Designing a minibinder for a bacterial DUF1330 domain-containing protein

Target sequence: MYEFLVGLDVSDNEVYSDYRAAMKPILTSYGGEFGFDFIVSEVLRSEVDKPINRVFTIRFPDQSVAENFFTDSEYLKVKEQLFDTAVSHTTIISSYNKEV

Starting binder: GKTEIILKLKQKSSTQLIAFLKSLMSRKFANKDEEDELDGMTFKDENGETFGSAIARFRDPKGNLVEIAVKLSKDKDGNYILEFRLIFRKAKHH

In silico complex, binder last:
Amino acid sequence: MYEFLVGLDVSDNEVYSDYRAAMKPILTSYGGEFGFDFIVSEVLRSEVDKPINRVFTIRFPDQSVAENFFTDSEYLKVKEQLFDTAVSHTTIISSYNKEV
Amino acid sequence: GKTEIILKLKQKSSTQLIAFLKSLMSRKFANKDEEDELDGMTFKDENGETFGSAIARFRDPKGNLVEIAVKLSKDKDGNYILEFRLIFRKAKHH
């Protein structure tokens, strides 16, 4: 599995929830899934110049599948309509291979 | 190039925090010429308490040095706090 640990600056939680619901079937069609998902209670230190108030994991069968998903036309449409409205900034904290 | 991020995650139950912490500590390291380093741990459930901290150091597939440190604790209201620190150092080559 190939996994991303992602930090977000979410500005609209309701629209973000709509995004998750709309994206889940597209993500599933690629064999991907959302993983852990936490509200950040405090940022003690960050050398990233944008806020982070949510942290989650998202994973794919491999890195190539992830690349295909992020260029998928239906993914990009949902991202533009919902994610970009709800999220002010995205930080890829880390990405890595993970055994099943 | 060094990036440091330190966050606190707060939950009423330890279950998701412990699962996340264990997931972070089980990452597969890419550099076969260098051994992964894992120090610390413990943890526990609702009965007892105990808890702990852990540090993992590894290289990612691009050769960058990554350090992940975690500490689980409980505040006076009974909430569980996971302090998560990530340090990322870009690899240098000659």

All structures and effects on binding described here are computed rather than measured.

1. Problem: How do K8D in binder strand 1 and F20Y in helix 1 affect the starting design? Solution: They are predicted to destabilize the complex severely, so the start remains the parent sequence, the best so far. Originally, Lys8 makes backbone hydrogen bonds with target Ser41 and Glu42, and Phe20 rests against target Leu5, Phe36 and Phe38. The variant cannot be placed reliably, so charge repulsion and a buried hydroxyl are only possible causes.

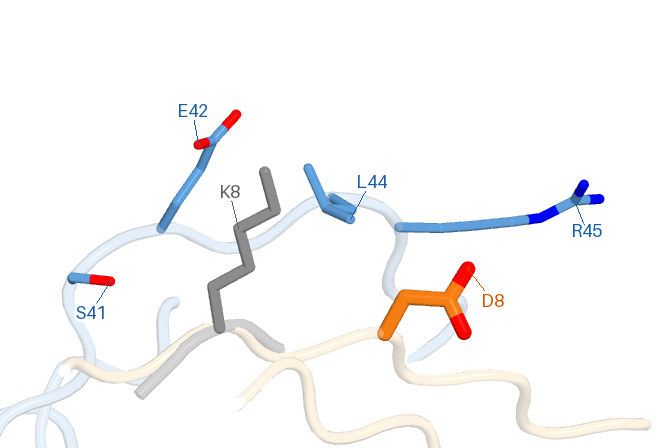
K8D near target Ser41, Glu42, Leu44 and Arg45, with the old side chain gray, the new one orange and target residues blue. The close-ups each come from a single predicted structure, whose polar contacts are dashed; the discussion ignores those that don't recur across predictions.

2. Problem: What does S53A do in strand 3? Solution: The predicted effect is neutral, and the edit is dropped. Neither serine nor alanine keeps contact with the target here.

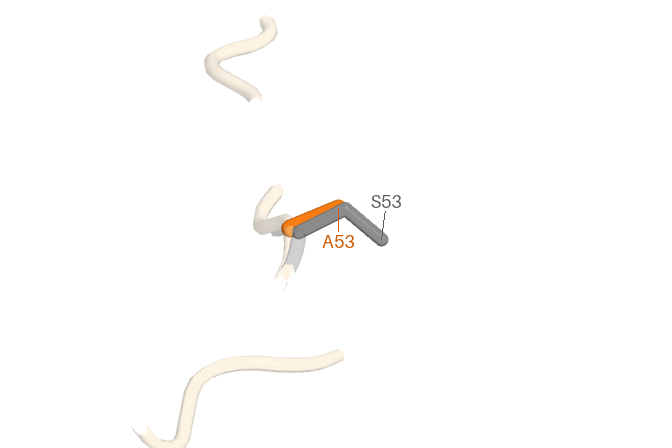
S53A, with no target residue close enough to draw.

3. Problem: What follows from Q16V and L17S in helix 1? Solution: Predicted affinity decreases sharply. Both original residues lean on target Phe38, and the variant has no dependable bound structure. A small, polar serine may cover that ring poorly, but neither edit is tested alone.

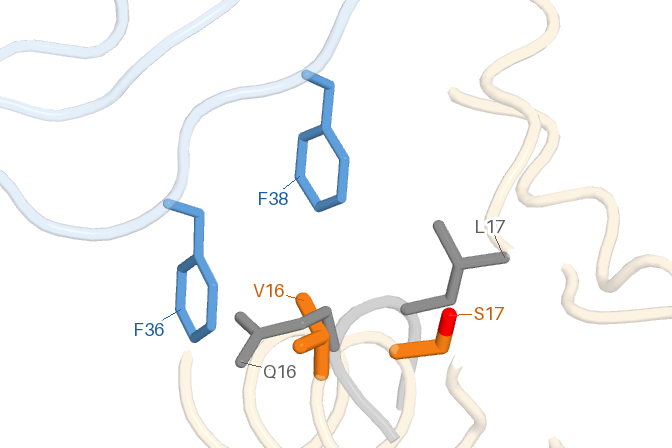
Q16V and L17S beside target Phe36 and Phe38.

4. Problem: How do I6E in strand 1 and L86V in strand 5 fare? Solution: The variant ranks higher and becomes the parent sequence. Glu6 preserves the packing and backbone hydrogen bonds with target Leu44 and Arg45, and its charge may suit the arginine. Val86 still meets target Ile93. Binder Ile5 and Leu7 gain contact with target Ile52, although hydrogen bonds to target Ser41 and Ser94 are lost. Either edit could be responsible.

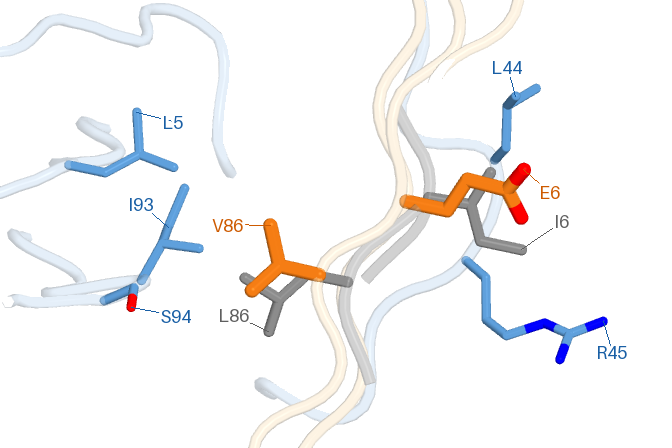
I6E and L86V with target Leu44, Arg45 and Ile93.

5. Problem: What about K10L in strand 1 with L24V in helix 1? Solution: The predicted effect is negative. Either residue at binder position 10 only grazes target Ser41. Valine loses the light contact of Leu24 with target Leu5 and Tyr96, and binder Phe84 leaves target Val55, suggesting looser hydrophobic packing.

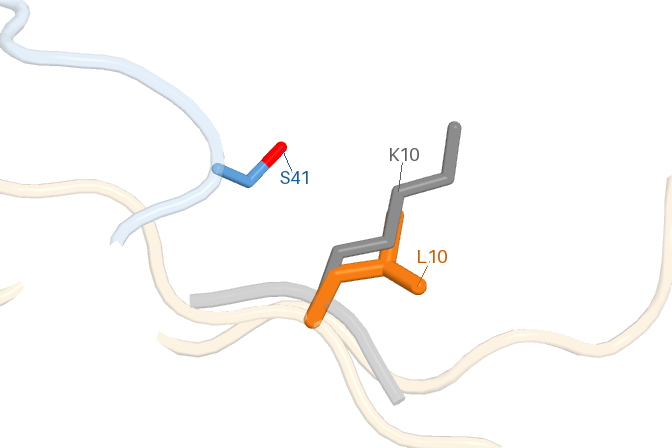
K10L beside target Ser41.

6. Problem: What happens with I5R in strand 1 and F20W in helix 1? Solution: The variant ranks far lower. Ile5 nestles among target Val48, Ile52 and Ile93, whereas arginine keeps only Ile52. Trp20 retains target Phe36 and Phe38 but loses Leu5. A charge in a hydrophobic patch and an oversized ring may both contribute.

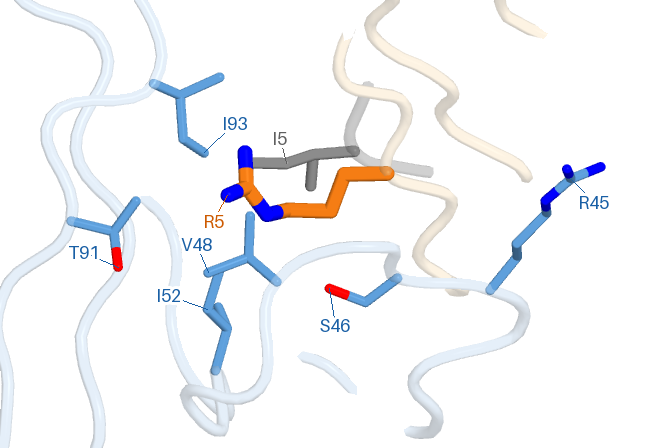
I5R among target Val48, Ile52 and Ile93.

7. Problem: How does the complex respond to L7F in strand 1 with F20L in helix 1? Solution: Predicted affinity decreases greatly. Phe7 keeps target Val40, Val43 and Val55 but loses Ile52, while Leu20 fails to reach target Leu5. Binder Leu9 and Phe84 also lose target Val55. Both edits stay hydrophobic, which suggests that shape matters too.

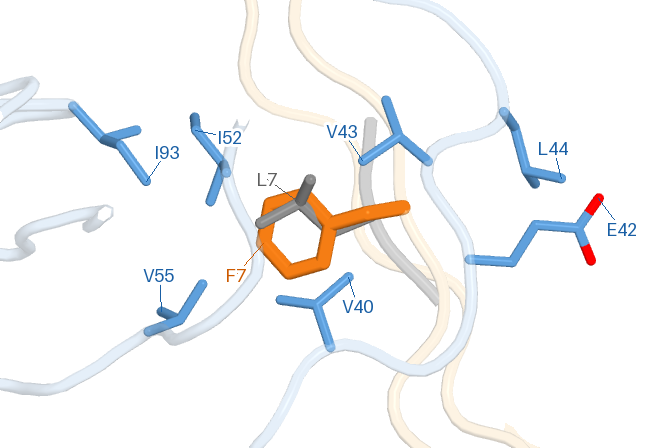
L7F among target Val40, Val43, Ile52 and Val55.

8. Problem: What does the loop edit F29S do? Solution: It is predicted to stabilize the complex and joins the parent sequence. Serine gives up the contact between Phe29 and target Tyr96, but binder Lys28 and Pro61 now meet that tyrosine. Removing a bulky ring may let the surrounding loops settle closer.

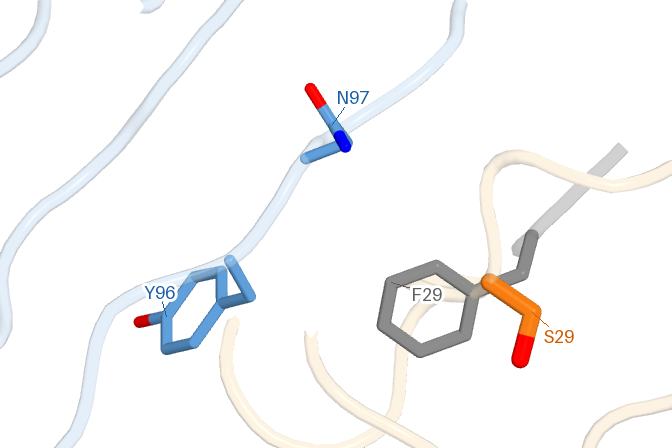
F29S near target Tyr96 and Asn97.

9. Problem: How does I5R fare alongside F84Y in strand 5? Solution: The predicted effect is strongly negative. Arg5 merely skims the hydrophobic patch that isoleucine occupies, and binder residue 84 shifts from target Val55 to Leu5. Both variants containing Arg5 fare badly, which casts suspicion on it without isolating it.

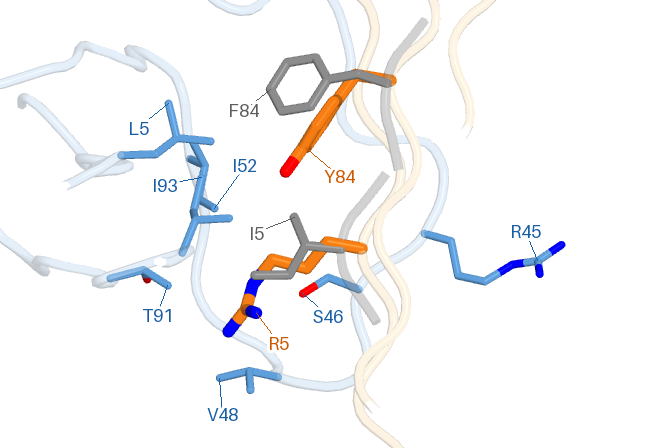
I5R and F84Y with target Leu5, Val48, Ile52 and Ile93.

10. Problem: What if F20W accompanies D60Q in strand 3? Solution: This variant ranks lower. Gln60 forms a hydrogen bond to the backbone of target Ser95, which aspartate only brushes, but Trp20 again loses target Leu5. The new polar contact may not make up for poorer packing.

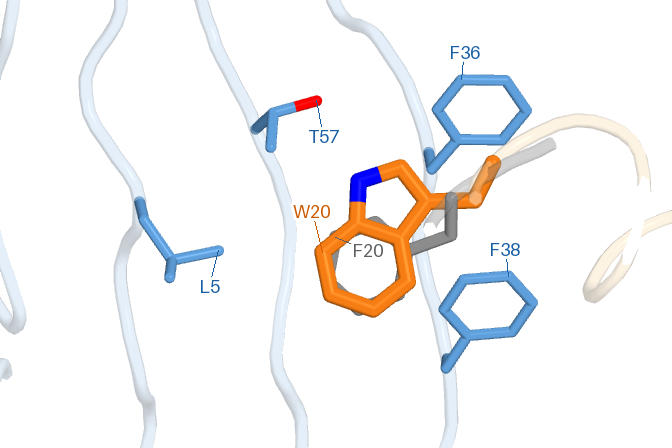
F20W with target Leu5, Phe36, Phe38 and Thr57.

11. Problem: What comes of R27A in a loop and F88T in strand 5? Solution: Predicted affinity increases, and both edits enter the parent sequence. Arg27 only skirts target Asn97, Lys98 and Glu99, whereas Ala27 sits against target Tyr96. Binder Lys28 gains a backbone hydrogen bond with target Asn97, and binder Leu24 reaches target Leu5. Binder residue 88 stays marginal to target Ile93, so the loop offers the likelier explanation, though the edits are not separated.

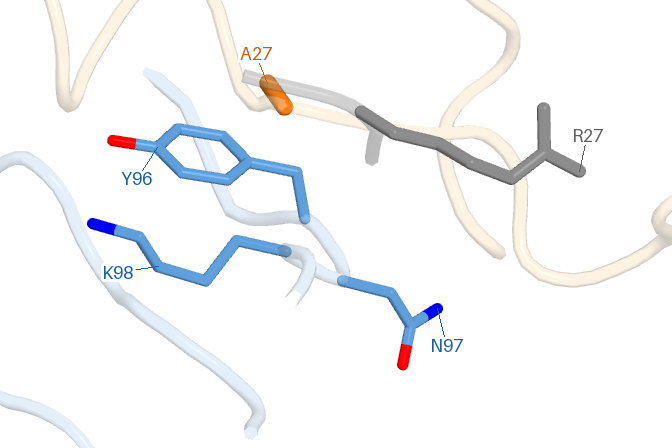
R27A beside target Tyr96, Asn97 and Lys98.

12. Problem: Where do T3S in strand 1 and Q16I in helix 1 leave the design? Solution: It ranks about the same, so the parent sequence stands. Binder residue 3 hardly engages target Glu47 in either form. Ile16 keeps target Phe38 and adds Phe36, without evident benefit.

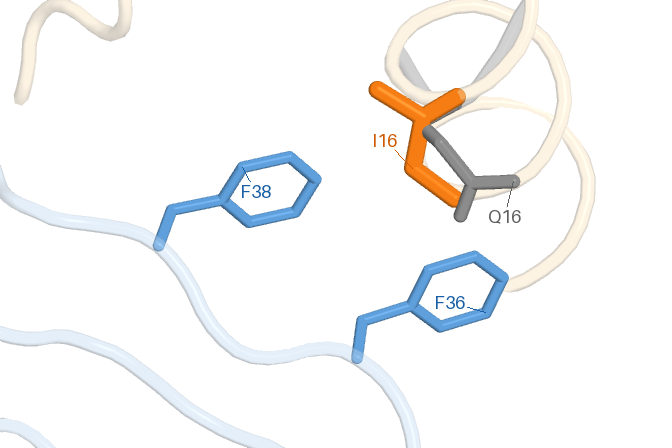
Q16I beside target Phe36 and Phe38.

13. Problem: What is the effect of I5L in strand 1 with the loop edit A27H? Solution: The pair is predicted to destabilize the complex. Leu5 trades target Val48 for Ser46, and binder Leu7 loses target Ile52. His27 still meets target Tyr96, but the backbone bond from binder Lys28 to target Asn97 disappears. Altered branching or a disturbed loop could explain the decline.

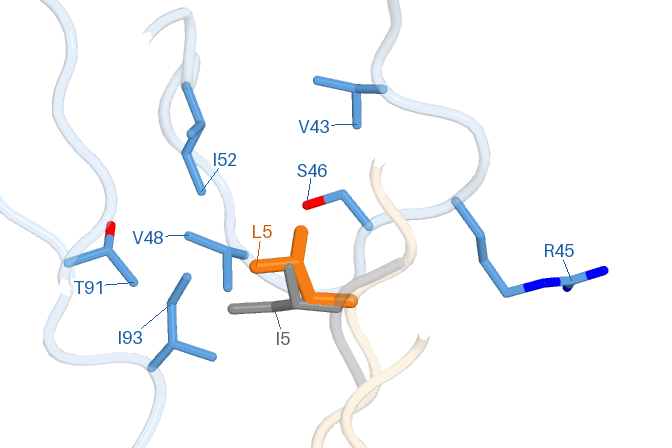
I5L among target Ser46, Val48, Ile52 and Ile93.

14. Problem: How do the loop edits A27G and A30K compare with the parent sequence? Solution: Predicted affinity is essentially unchanged, and neither is kept. Glycine has only glancing contact with target Tyr96, and binder residue 30 stays at the fringe of target Asn97. The packing of the Ala27 methyl group thus seems dispensable.

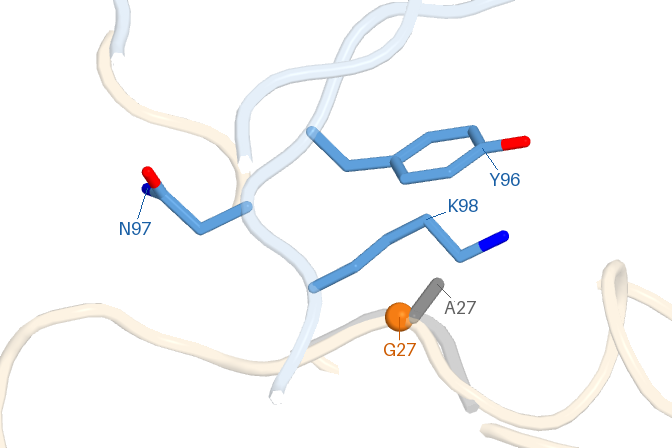
A27G near target Tyr96, Asn97 and Lys98.

15. Problem: What does E83T do in strand 5? Solution: The ranking holds level, and Glu83 stays. Threonine largely withdraws from target Leu44, suggesting that the glutamate's packing there contributes little.

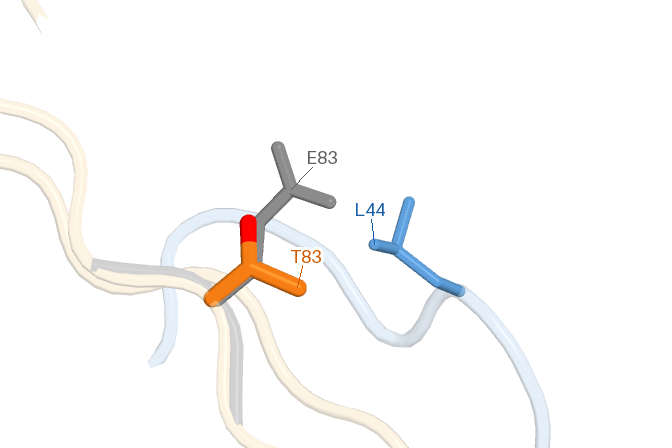
E83T beside target Leu44.

16. Problem: What results from S23D in helix 1 and V66E in strand 4? Solution: The predicted effect is neutral, and neither is adopted. Asp23 replaces a hydrogen bond to target Lys98 with salt bridges to target Arg59 and Lys98, and Glu66 gains a hydrogen bond to target Ser94. Repulsion between Asp23 and target Glu3, plus the cost of shedding water, may offset these gains.

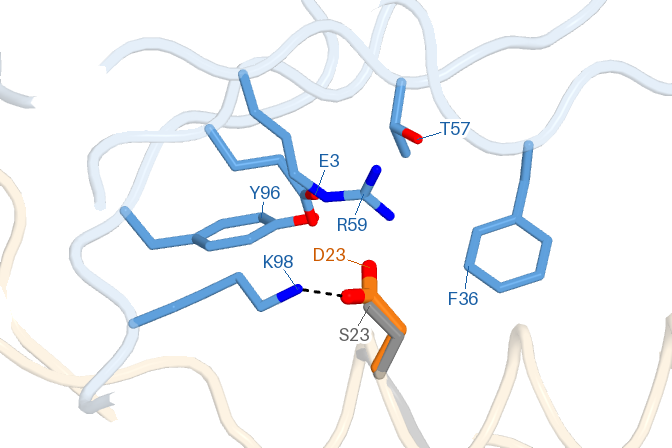
S23D with target Glu3, Phe36, Arg59 and Lys98.

17. Problem: How does the loop edit P61N fare? Solution: Predicted affinity holds steady, so proline remains. Packing against target Tyr2 and Gln63 gives way to hydrogen bonds with target Gln63 and Asn97, apparently an even trade.

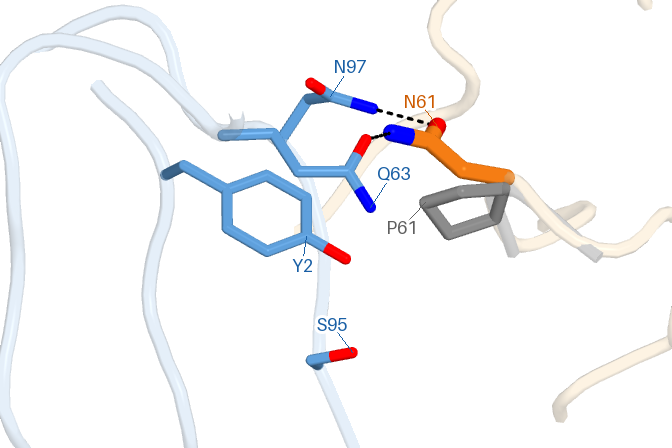
P61N with target Tyr2, Gln63, Ser95 and Asn97.

18. Problem: What if T3S is paired with A19E in helix 1? Solution: The variant ranks alongside the parent sequence and is set aside. Ser3 remains peripheral to target Glu47. Glu19 lies against target Phe36 as alanine does, perhaps through the nonpolar stem of its side chain.

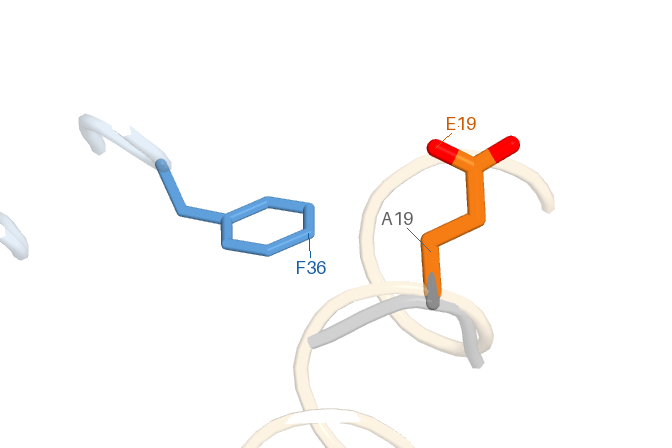
A19E beside target Phe36.

19. Problem: What do T3N in strand 1 and S26Q in helix 1 change? Solution: The predicted stability of the complex is about the same, and neither is retained. Binder residue 3 still only brushes target Glu47, now with Val48, and binder residue 26 stays loosely beside target Asn97, Lys98 and Glu99. These edge positions appear to tolerate polar swaps.

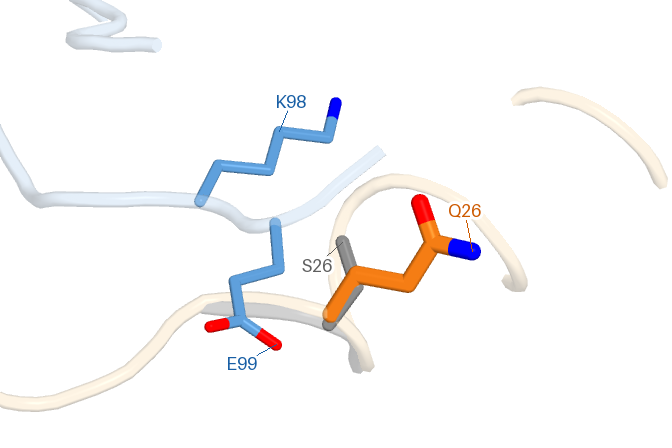
S26Q near target Lys98 and Glu99.

The best design overall is variant 11, which carries I6E, R27A, F29S, L86V and F88T. It ranks far higher than the start, and its interface is predicted with confidence.

Final binder: GKTEIELKLKQKSSTQLIAFLKSLMSAKSANKDEEDELDGMTFKDENGETFGSAIARFRDPKGNLVEIAVKLSKDKDGNYILEFRVITRKAKHH

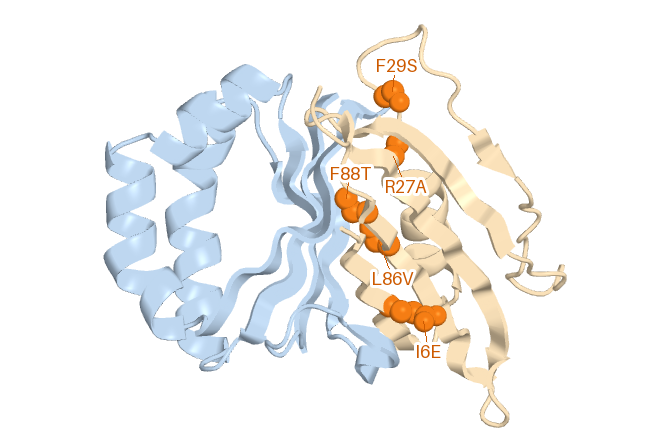
The whole final complex, with the target pale blue, the binder pale orange and side chains that differ from the start as orange spheres.

The predictions favor a binder whose first strand pairs, through the backbones of positions 4, 6 and 8, with the target stretch from Ser41 to Glu47. In the best design, binder Glu4 and Glu6 lie by target Arg45, and binder Lys8 forms a salt bridge with target Glu42. The alternating aliphatic side chains, binder Ile5, Leu7 and Leu9, cover a hydrophobic target surface that includes Val40, Val48, Ile52, Val55 and Ile93, with support from binder Phe84 and Val86.

On the binder helix, the predictions favor phenylalanine at position 20, spanning target Leu5, Phe36 and Phe38, and leucines at 17 and 24. Small residues at binder positions 27 and 29 appear to let the loop approach target Tyr96 and Asn97.

Edits to avoid include arginine at binder position 5, aspartate at 8, serine at 17 and reshaped hydrophobic side chains at 5, 7, 20 or 24, although all of this evidence comes from paired edits. Extra polar side-chain contacts at the rim bring no clear predicted gain, so preserving the strand pairing and hydrophobic fit comes first.